The target was an Hpt (histidine phosphotransfer) domain-containing protein from a Flavobacteriales bacterium. Its site was a mostly helical surface, where aromatic and aliphatic side chains lay among charged ones.

Target sequence: MDNAFQQGPVMPVTDLSYLNDLSGGDPAFVVEMIDLFNDKIPEYLQQLENHMLKQDWQEVKALAHTIKPNIDYMGIDNLKEVVRRIEKLAGEETETEEIPALLSKMKEVCSEAIQELRVEADKLR

Starting minibinder, 82 residues: MSEREKEQAYALAPIIVKFHMMGGEGEEAKRVFEEGMKKFKEKFGSLTLEELLNLLPDDMKEAVKEFGEEEIIEIIKKVLSE

Predicted complex (target, then binder):
Amino acid sequence: MDNAFQQGPVMPVTDLSYLNDLSGGDPAFVVEMIDLFNDKIPEYLQQLENHMLKQDWQEVKALAHTIKPNIDYMGIDNLKEVVRRIEKLAGEETETEEIPALLSKMKEVCSEAIQELRVEADKLR
Amino acid sequence: MSEREKEQAYALAPIIVKFHMMGGEGEEAKRVFEEGMKKFKEKFGSLTLEELLNLLPDDMKEAVKEFGEEEIIEIIKKVLSE
């Protein structure tokens, strides 16, 4: 018996309970919001990275501001402080050398979230 | 909250959430928001801005106020009072 194939508890990175509460449990609403997230988040992250590399910090702030409600509505609790820290540091243009690592974390967790949400949307279709 | 008000709130939520996830600004997002609000009015009729805000949970009321506030509130007033 190979324990490499048994996973310990897998804690989801997303939590759809808020969207369910807002909609009275309407699966079409939840699927629509998932599809929007999966469509927009890769674009937002790419734009944020491009602006970061140019040191366009006010544009980085603007992208973090846009990403923030996406994180919140999908219940991605692991990223709530991360996205807010990017927004703060970029807006103040202070300690901006921290932003690449924060963005790397955001990309990693969002990649997991997209995969998780795709499964959830398929169940709801 | 009455059953009709719950139905209205559930119809409003996707309009607000979608606009918020699109950045709460910009011409594309505003157009999508206005179209959603027009469909809301077609189904539920006219409401005042105060009546519409009272359908929302407190955190969504705050989101509406943050949306480049005066401009989006004017869109809501225009759509619902026409």

All structures here were computed, and every verdict on binding is a prediction from a modelled interface, not a measurement. Each trial edited the template, meaning the best design so far. At the start, binder helix 1 lay across target Leu22, Phe29, Met33 and Tyr73, while helix 4 met target Tyr18 and Leu22.

Trial 1 combined Gln8Met and Ala13Asn. Binder Gln8 had no lasting target contact, and Ala13 rested on target Leu22. The variant was predicted to bind about as avidly as the template. Met8 stayed off the interface, and Asn13 added a hydrogen bond to the Leu22 backbone, perhaps repaying only the water it displaced. Neither edit was kept.

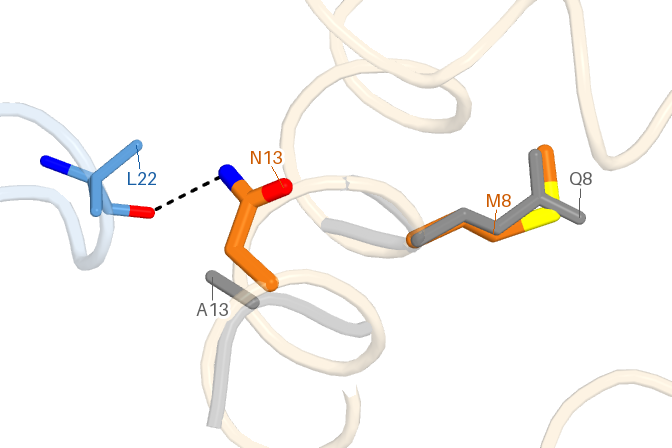
Ala13Asn and Gln8Met are shown with target Leu22, with old side chains gray, new ones orange and target residues blue. Only one of the repeated predictions is pictured each time, with dashes for its possible hydrogen bonds; only those that persist from model to model count as bonds in the text.

Trial 2 made Val17Ile in helix 1, where the valine touched target Met33 and Tyr73. The predicted effect on engagement was negligible. Isoleucine also reached Phe29, but binder Ala13 left target Leu22 and binder Met21 left target Met74, so gains and losses may have cancelled. The template stood.

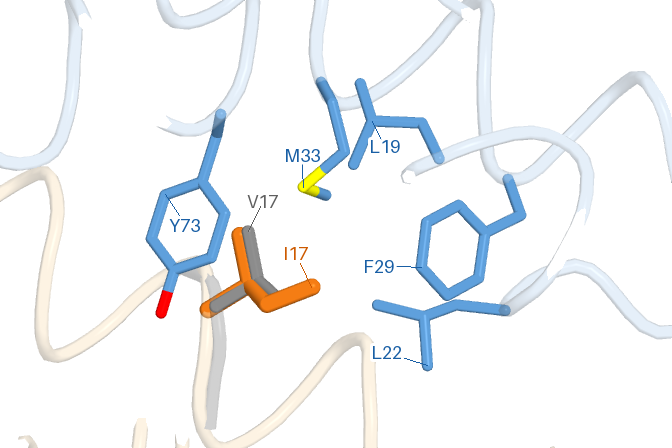
Val17Ile is shown with target Leu19, Leu22, Phe29, Met33 and Tyr73.

Trial 3 paired Tyr10Leu with Ala13Met. Binder Tyr10 covered target Leu22, Ser23 and Gly24, and Ala13 met Leu22. In the model, this form performed on a par with the template. Leu10 retained only Ser23 and Met13 stayed on Leu22, suggesting that this edge tolerated different hydrophobic shapes. The pair was dropped.

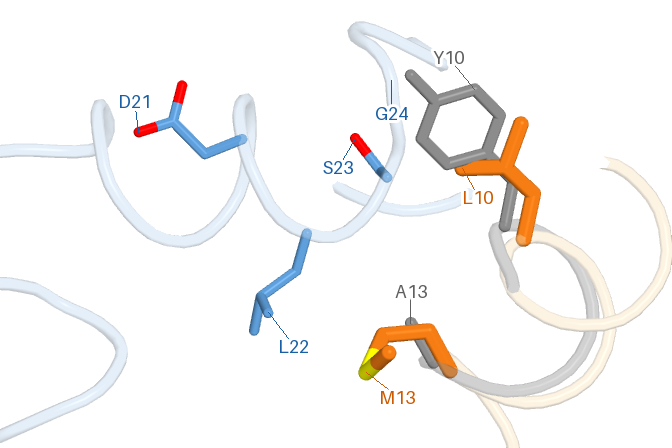
Tyr10Leu and Ala13Met are shown with target Asp21, Leu22, Ser23 and Gly24.

Trial 4 made His20Leu in helix 1. The histidine lay against target Pro69 and Tyr73 and hydrogen-bonded to the latter. The complex was predicted to bind more tightly than the template. Leucine kept both neighbors without the hydrogen bond. In helix 4, binder Glu66 gained a salt bridge to target Lys68, and binder Phe67 settled against target His65 and Lys68. Replacing histidine may have let the binder seat better, although binder Val17 lost target Met33 and binder Lys18 lost target Leu36. This variant became the template.

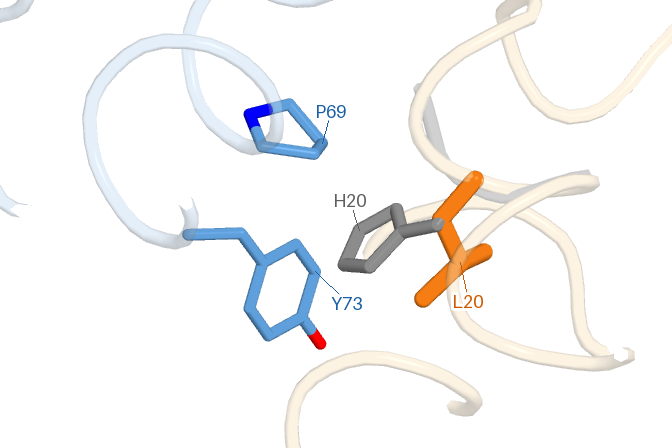
His20Leu is shown with target Pro69 and Tyr73.

Trial 5 made Glu70Lys in helix 5, where the glutamate had no persistent target partner. Predicted affinity held steady. Lysine found no partner either, so the charge reversal was probably too remote to matter. It was not retained.

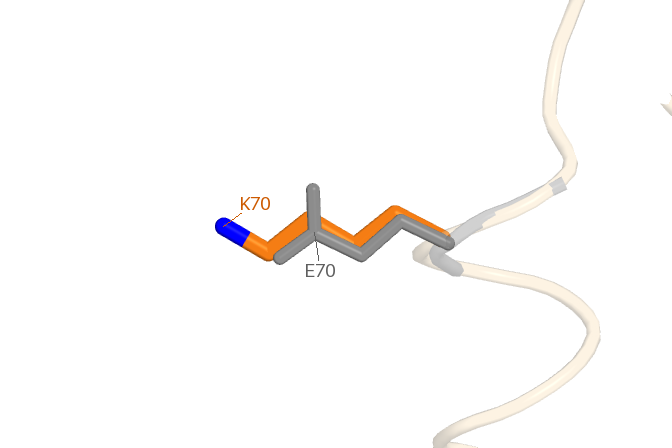
Glu70Lys is shown, with no target residue close enough to draw.

Trial 6 combined Glu28Arg and Phe67Met. Binder Glu28, in helix 2, grazed target Lys40, while Phe67 lay against target His65, Lys68 and Pro69. The variant was expected to bind far less avidly than the template. Arg28 put a positive charge near Lys40, and Met67 lost Lys68. Repulsion, loss of the ring or both could have been responsible. Both edits were discarded.

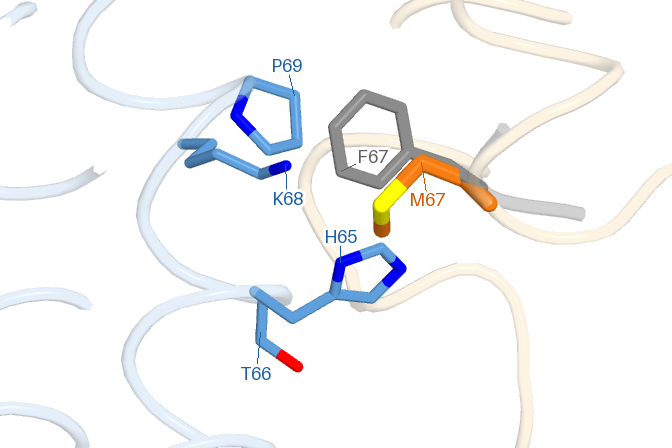
Phe67Met is shown with target His65, Thr66, Lys68 and Pro69.

Trial 7 made Asp59Trp in helix 4, where the aspartate touched and hydrogen-bonded to target Tyr18. Modelled engagement fell sharply. Tryptophan reached Tyr18, Leu22 and Tyr73 but lost the hydrogen bond, and binder Lys18 stopped packing against target Glu32. The wider contact apparently could not replace a small acceptor suited to the tyrosine hydroxyl. Asp59 stayed.

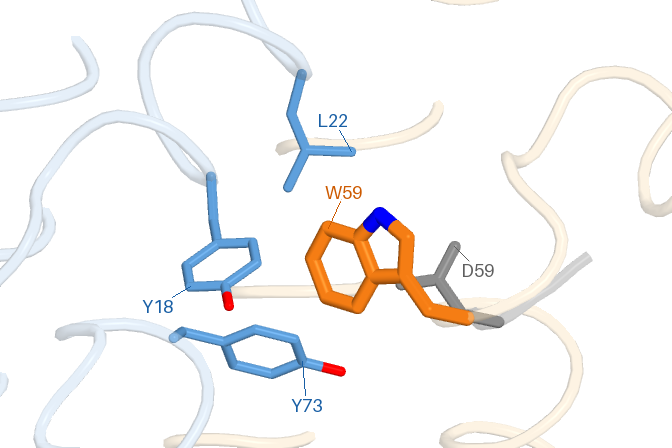
Asp59Trp is shown with target Tyr18, Leu22 and Tyr73.

Trial 8 paired Pro57Val with Phe67Gln. Binder Pro57, in a loop, sat on target Leu22, and Phe67 on target His65, Lys68 and Pro69. This form was predicted to perform worse than the template. Val57 only brushed Tyr18 and Leu22, while Gln67 hydrogen-bonded to His65 but lost Lys68. Binder Asp59 also lost its hydrogen bond to target Tyr18. A looser loop or the missing ring could explain the decline, and neither edit was kept.

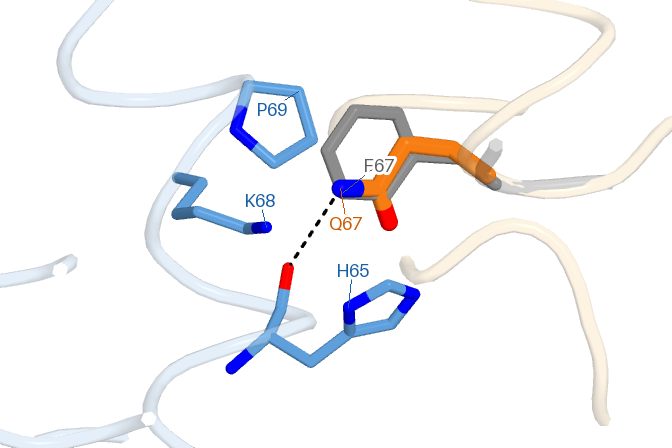
Phe67Gln is shown with target His65, Lys68 and Pro69.

Trial 9 combined Pro14Lys and Val17Ile in helix 1. Binder Pro14 touched target Ser23 and Phe29, and Val17 now touched Phe29 and Tyr73. The modelled complex bound more tightly than the template. Lys14 kept the proline's neighbors and formed a salt bridge with target Asp26. Ile17 spread across Leu19, Leu22, Phe29, Met33 and Tyr73. Charge pairing and fuller hydrophobic packing plausibly worked together. Val17Ile alone had been neutral on an earlier template, but Pro14Lys was never tested alone, so the credit could not be divided. Both edits entered the template.

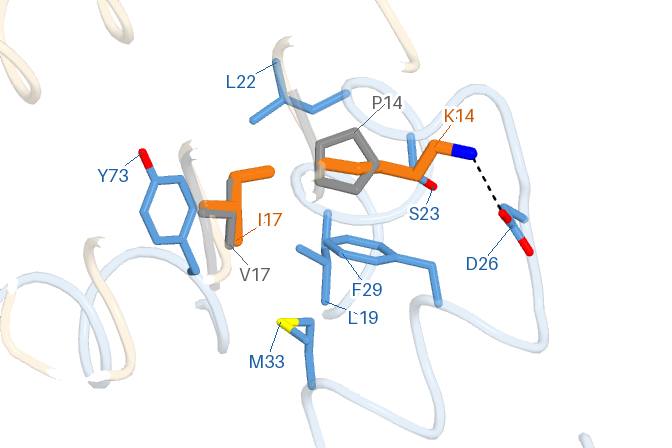
Val17Ile and Pro14Lys are shown with target Leu19, Leu22, Ser23, Asp26, Phe29, Met33 and Tyr73.

Trial 10 made Ile17Phe, where the isoleucine sat among target Leu19, Leu22, Phe29, Met33 and Tyr73. Predicted affinity fell. The ring added Tyr18, but binder Lys18, Leu20 and Met21 lost packing against target Glu32, Pro69 and Met33, respectively. Phenylalanine was probably bulky enough to prop the helix away. Ile17 remained.

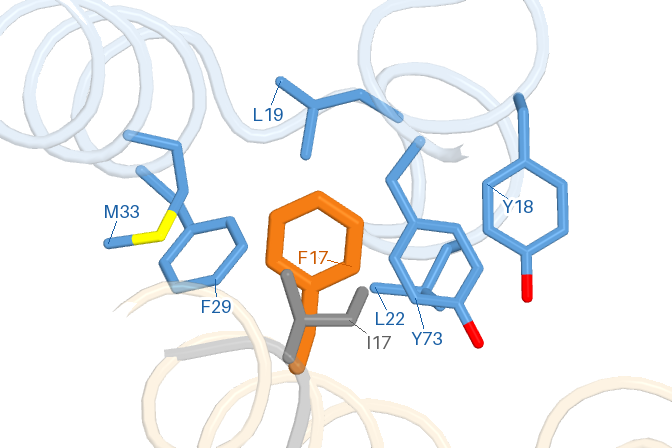
Ile17Phe is shown with target Tyr18, Leu19, Leu22, Phe29, Met33 and Tyr73.

Trial 11 made Ser46Asp at a binder loop position with no regular target contact. The variant was expected to bind about as avidly as the template. Aspartate also stayed clear of the target, which likely explained the indifference. It was set aside.

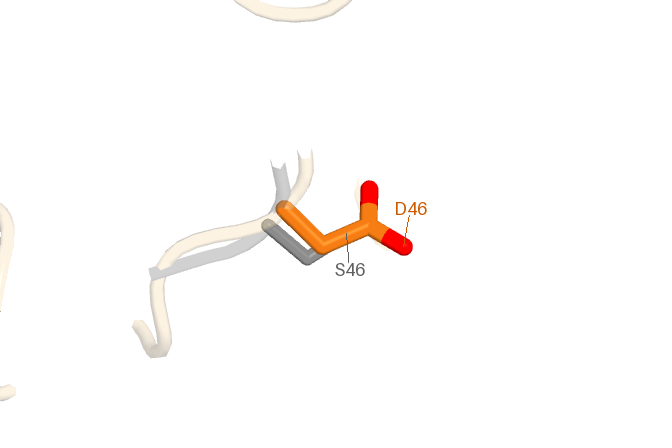
Ser46Asp is shown, with no target residue near enough to appear.

Trial 12 paired Tyr10Arg with Lys18Ala. Binder Tyr10 covered target Leu22, Ser23 and Gly24, while Lys18 touched target Met33 and formed a salt bridge with Glu32. Predicted engagement was greatly reduced. Arg10 lost Ser23, Ala18 kept only Met33, and binder Ile17 withdrew from target Leu19, Leu22 and Phe29. The missing salt bridge was a plausible cause, but the arginine could also have disturbed the helix. The template was unchanged.

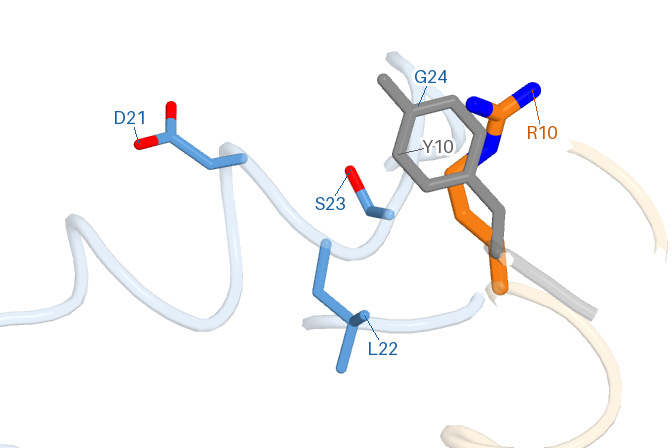
Tyr10Arg is shown with target Asp21, Leu22, Ser23 and Gly24.

Trial 13 combined Pro57Ala and Asp59Tyr. Binder Pro57 rested on target Leu22, and Asp59 hydrogen-bonded to target Tyr18. In the model, this form performed far worse than the template. Ala57 lost contact, and Tyr59 left Tyr18 to hydrogen-bond to the Leu22 backbone. Binder Glu66 traded its salt bridge with target Lys68 for one with Arg84, coming close to the like-charged Asp72. The binder seemed to have shifted, though neither edit could be singled out. Both were dropped.

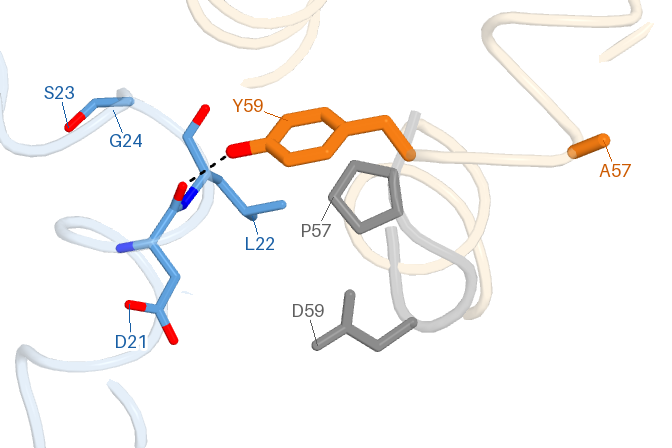
Asp59Tyr and Pro57Ala are shown with target Asp21, Leu22, Ser23 and Gly24, with the old binder laid onto the new pose.

Trial 14 made Lys38Arg in helix 2, where the lysine did not consistently meet the target. The complex was predicted to bind about as tightly as the template. Arginine preserved the charge and also made no lasting contact, so there was presumably little to change. Lys38 stayed.

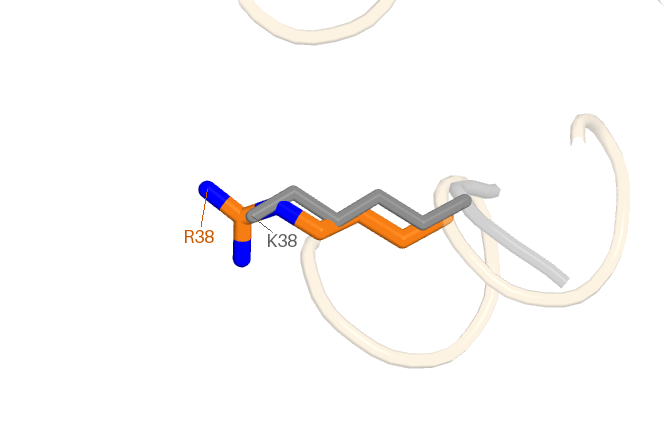
Lys38Arg is shown, with no target residue within drawing range.

Trial 15 made Met21Pro in helix 1. The methionine reached among target Met33, Phe37, Asn70, Tyr73 and Met74, and its backbone hydrogen-bonded to Asn70. Predicted affinity fell steeply. Proline made backbone hydrogen bonds to Tyr44 and Asn70 but packed only against Leu36 and Tyr73. Its short ring probably left the hydrophobic pocket unfilled and may have strained the helix. Met21 was retained.

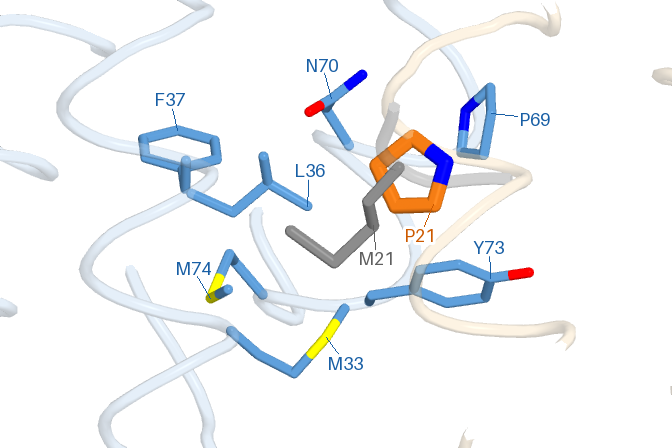
Met21Pro is shown with target Met33, Leu36, Phe37, Pro69, Asn70, Tyr73 and Met74.

Trial 16 made Leu20Phe, where the leucine lay against target Pro69 and Tyr73. The variant was expected to bind about as avidly as the template. Phenylalanine kept both neighbors, although binder Met21 lost its backbone hydrogen bond to target Asn70. The position evidently had room for a ring but did not reward it, and Leu20 stayed.

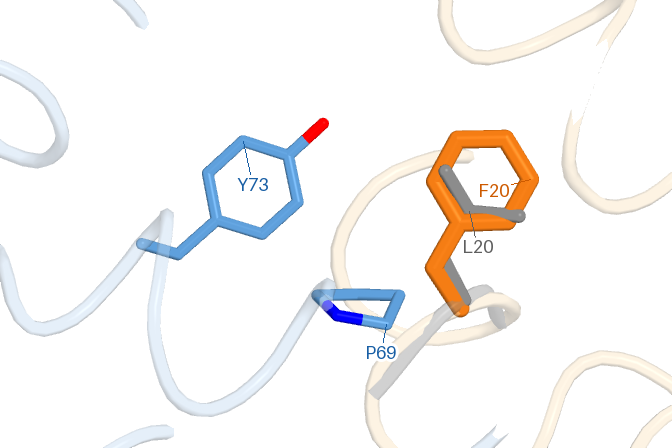
Leu20Phe is shown with target Pro69 and Tyr73.

Trial 17 made Leu20Glu, replacing the same leucine beside target Pro69 and Tyr73. Modelled engagement was comparable to the template's. Glutamate touched both and hydrogen-bonded to Tyr73, as histidine once had. Hydrophobicity alone therefore seemed not to explain the gain in trial 4, and the contacts left histidine's disadvantage unexplained. The edit was not kept.

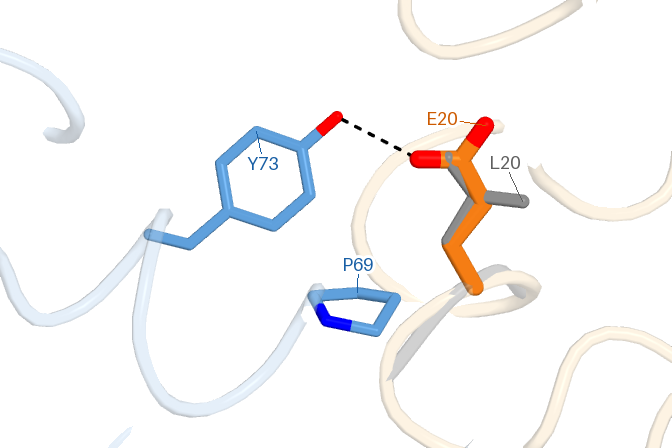
Leu20Glu is shown with target Pro69 and Tyr73.

The best design was the template from trial 9, carrying Pro14Lys, Val17Ile and His20Leu. It was predicted to bind far better than the starting design, with a confidently modelled interface.

Final sequence: MSEREKEQAYALAKIIIKFLMMGGEGEEAKRVFEEGMKKFKEKFGSLTLEELLNLLPDDMKEAVKEFGEEEIIEIIKKVLSE

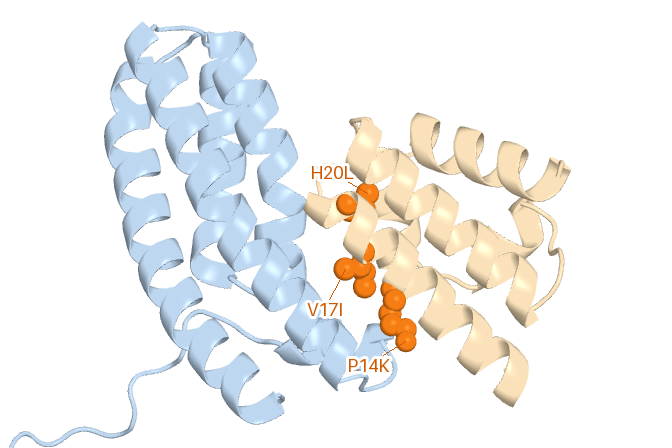
The whole final complex is shown with the target pale blue, the binder pale orange and side chains that differ from the start as orange spheres.

The predictions favored a hydrophobic center on binder helix 1. Position 21 wanted a long, flexible side chain such as methionine for the pocket around target Met33, Phe37 and Met74. Position 17 suited a branched aliphatic residue between target Leu22, Phe29 and Tyr73. Position 20 accepted leucine, phenylalanine or glutamate, with leucine preferred to histidine.

Around that center, the favored design paired binder Lys14, Lys18 and Glu66 with target Asp26, Glu32 and Lys68, and kept binder Asp59 hydrogen-bonded to target Tyr18. Binder Pro57 and Phe67 also looked worth preserving, although they, like Lys14 and Lys18, were changed only in pairs. The predictions argued against proline at 21, large aromatics at 17 or 59 and, less certainly, positive charge near target Lys40. Edits away from the interface brought no predicted benefit.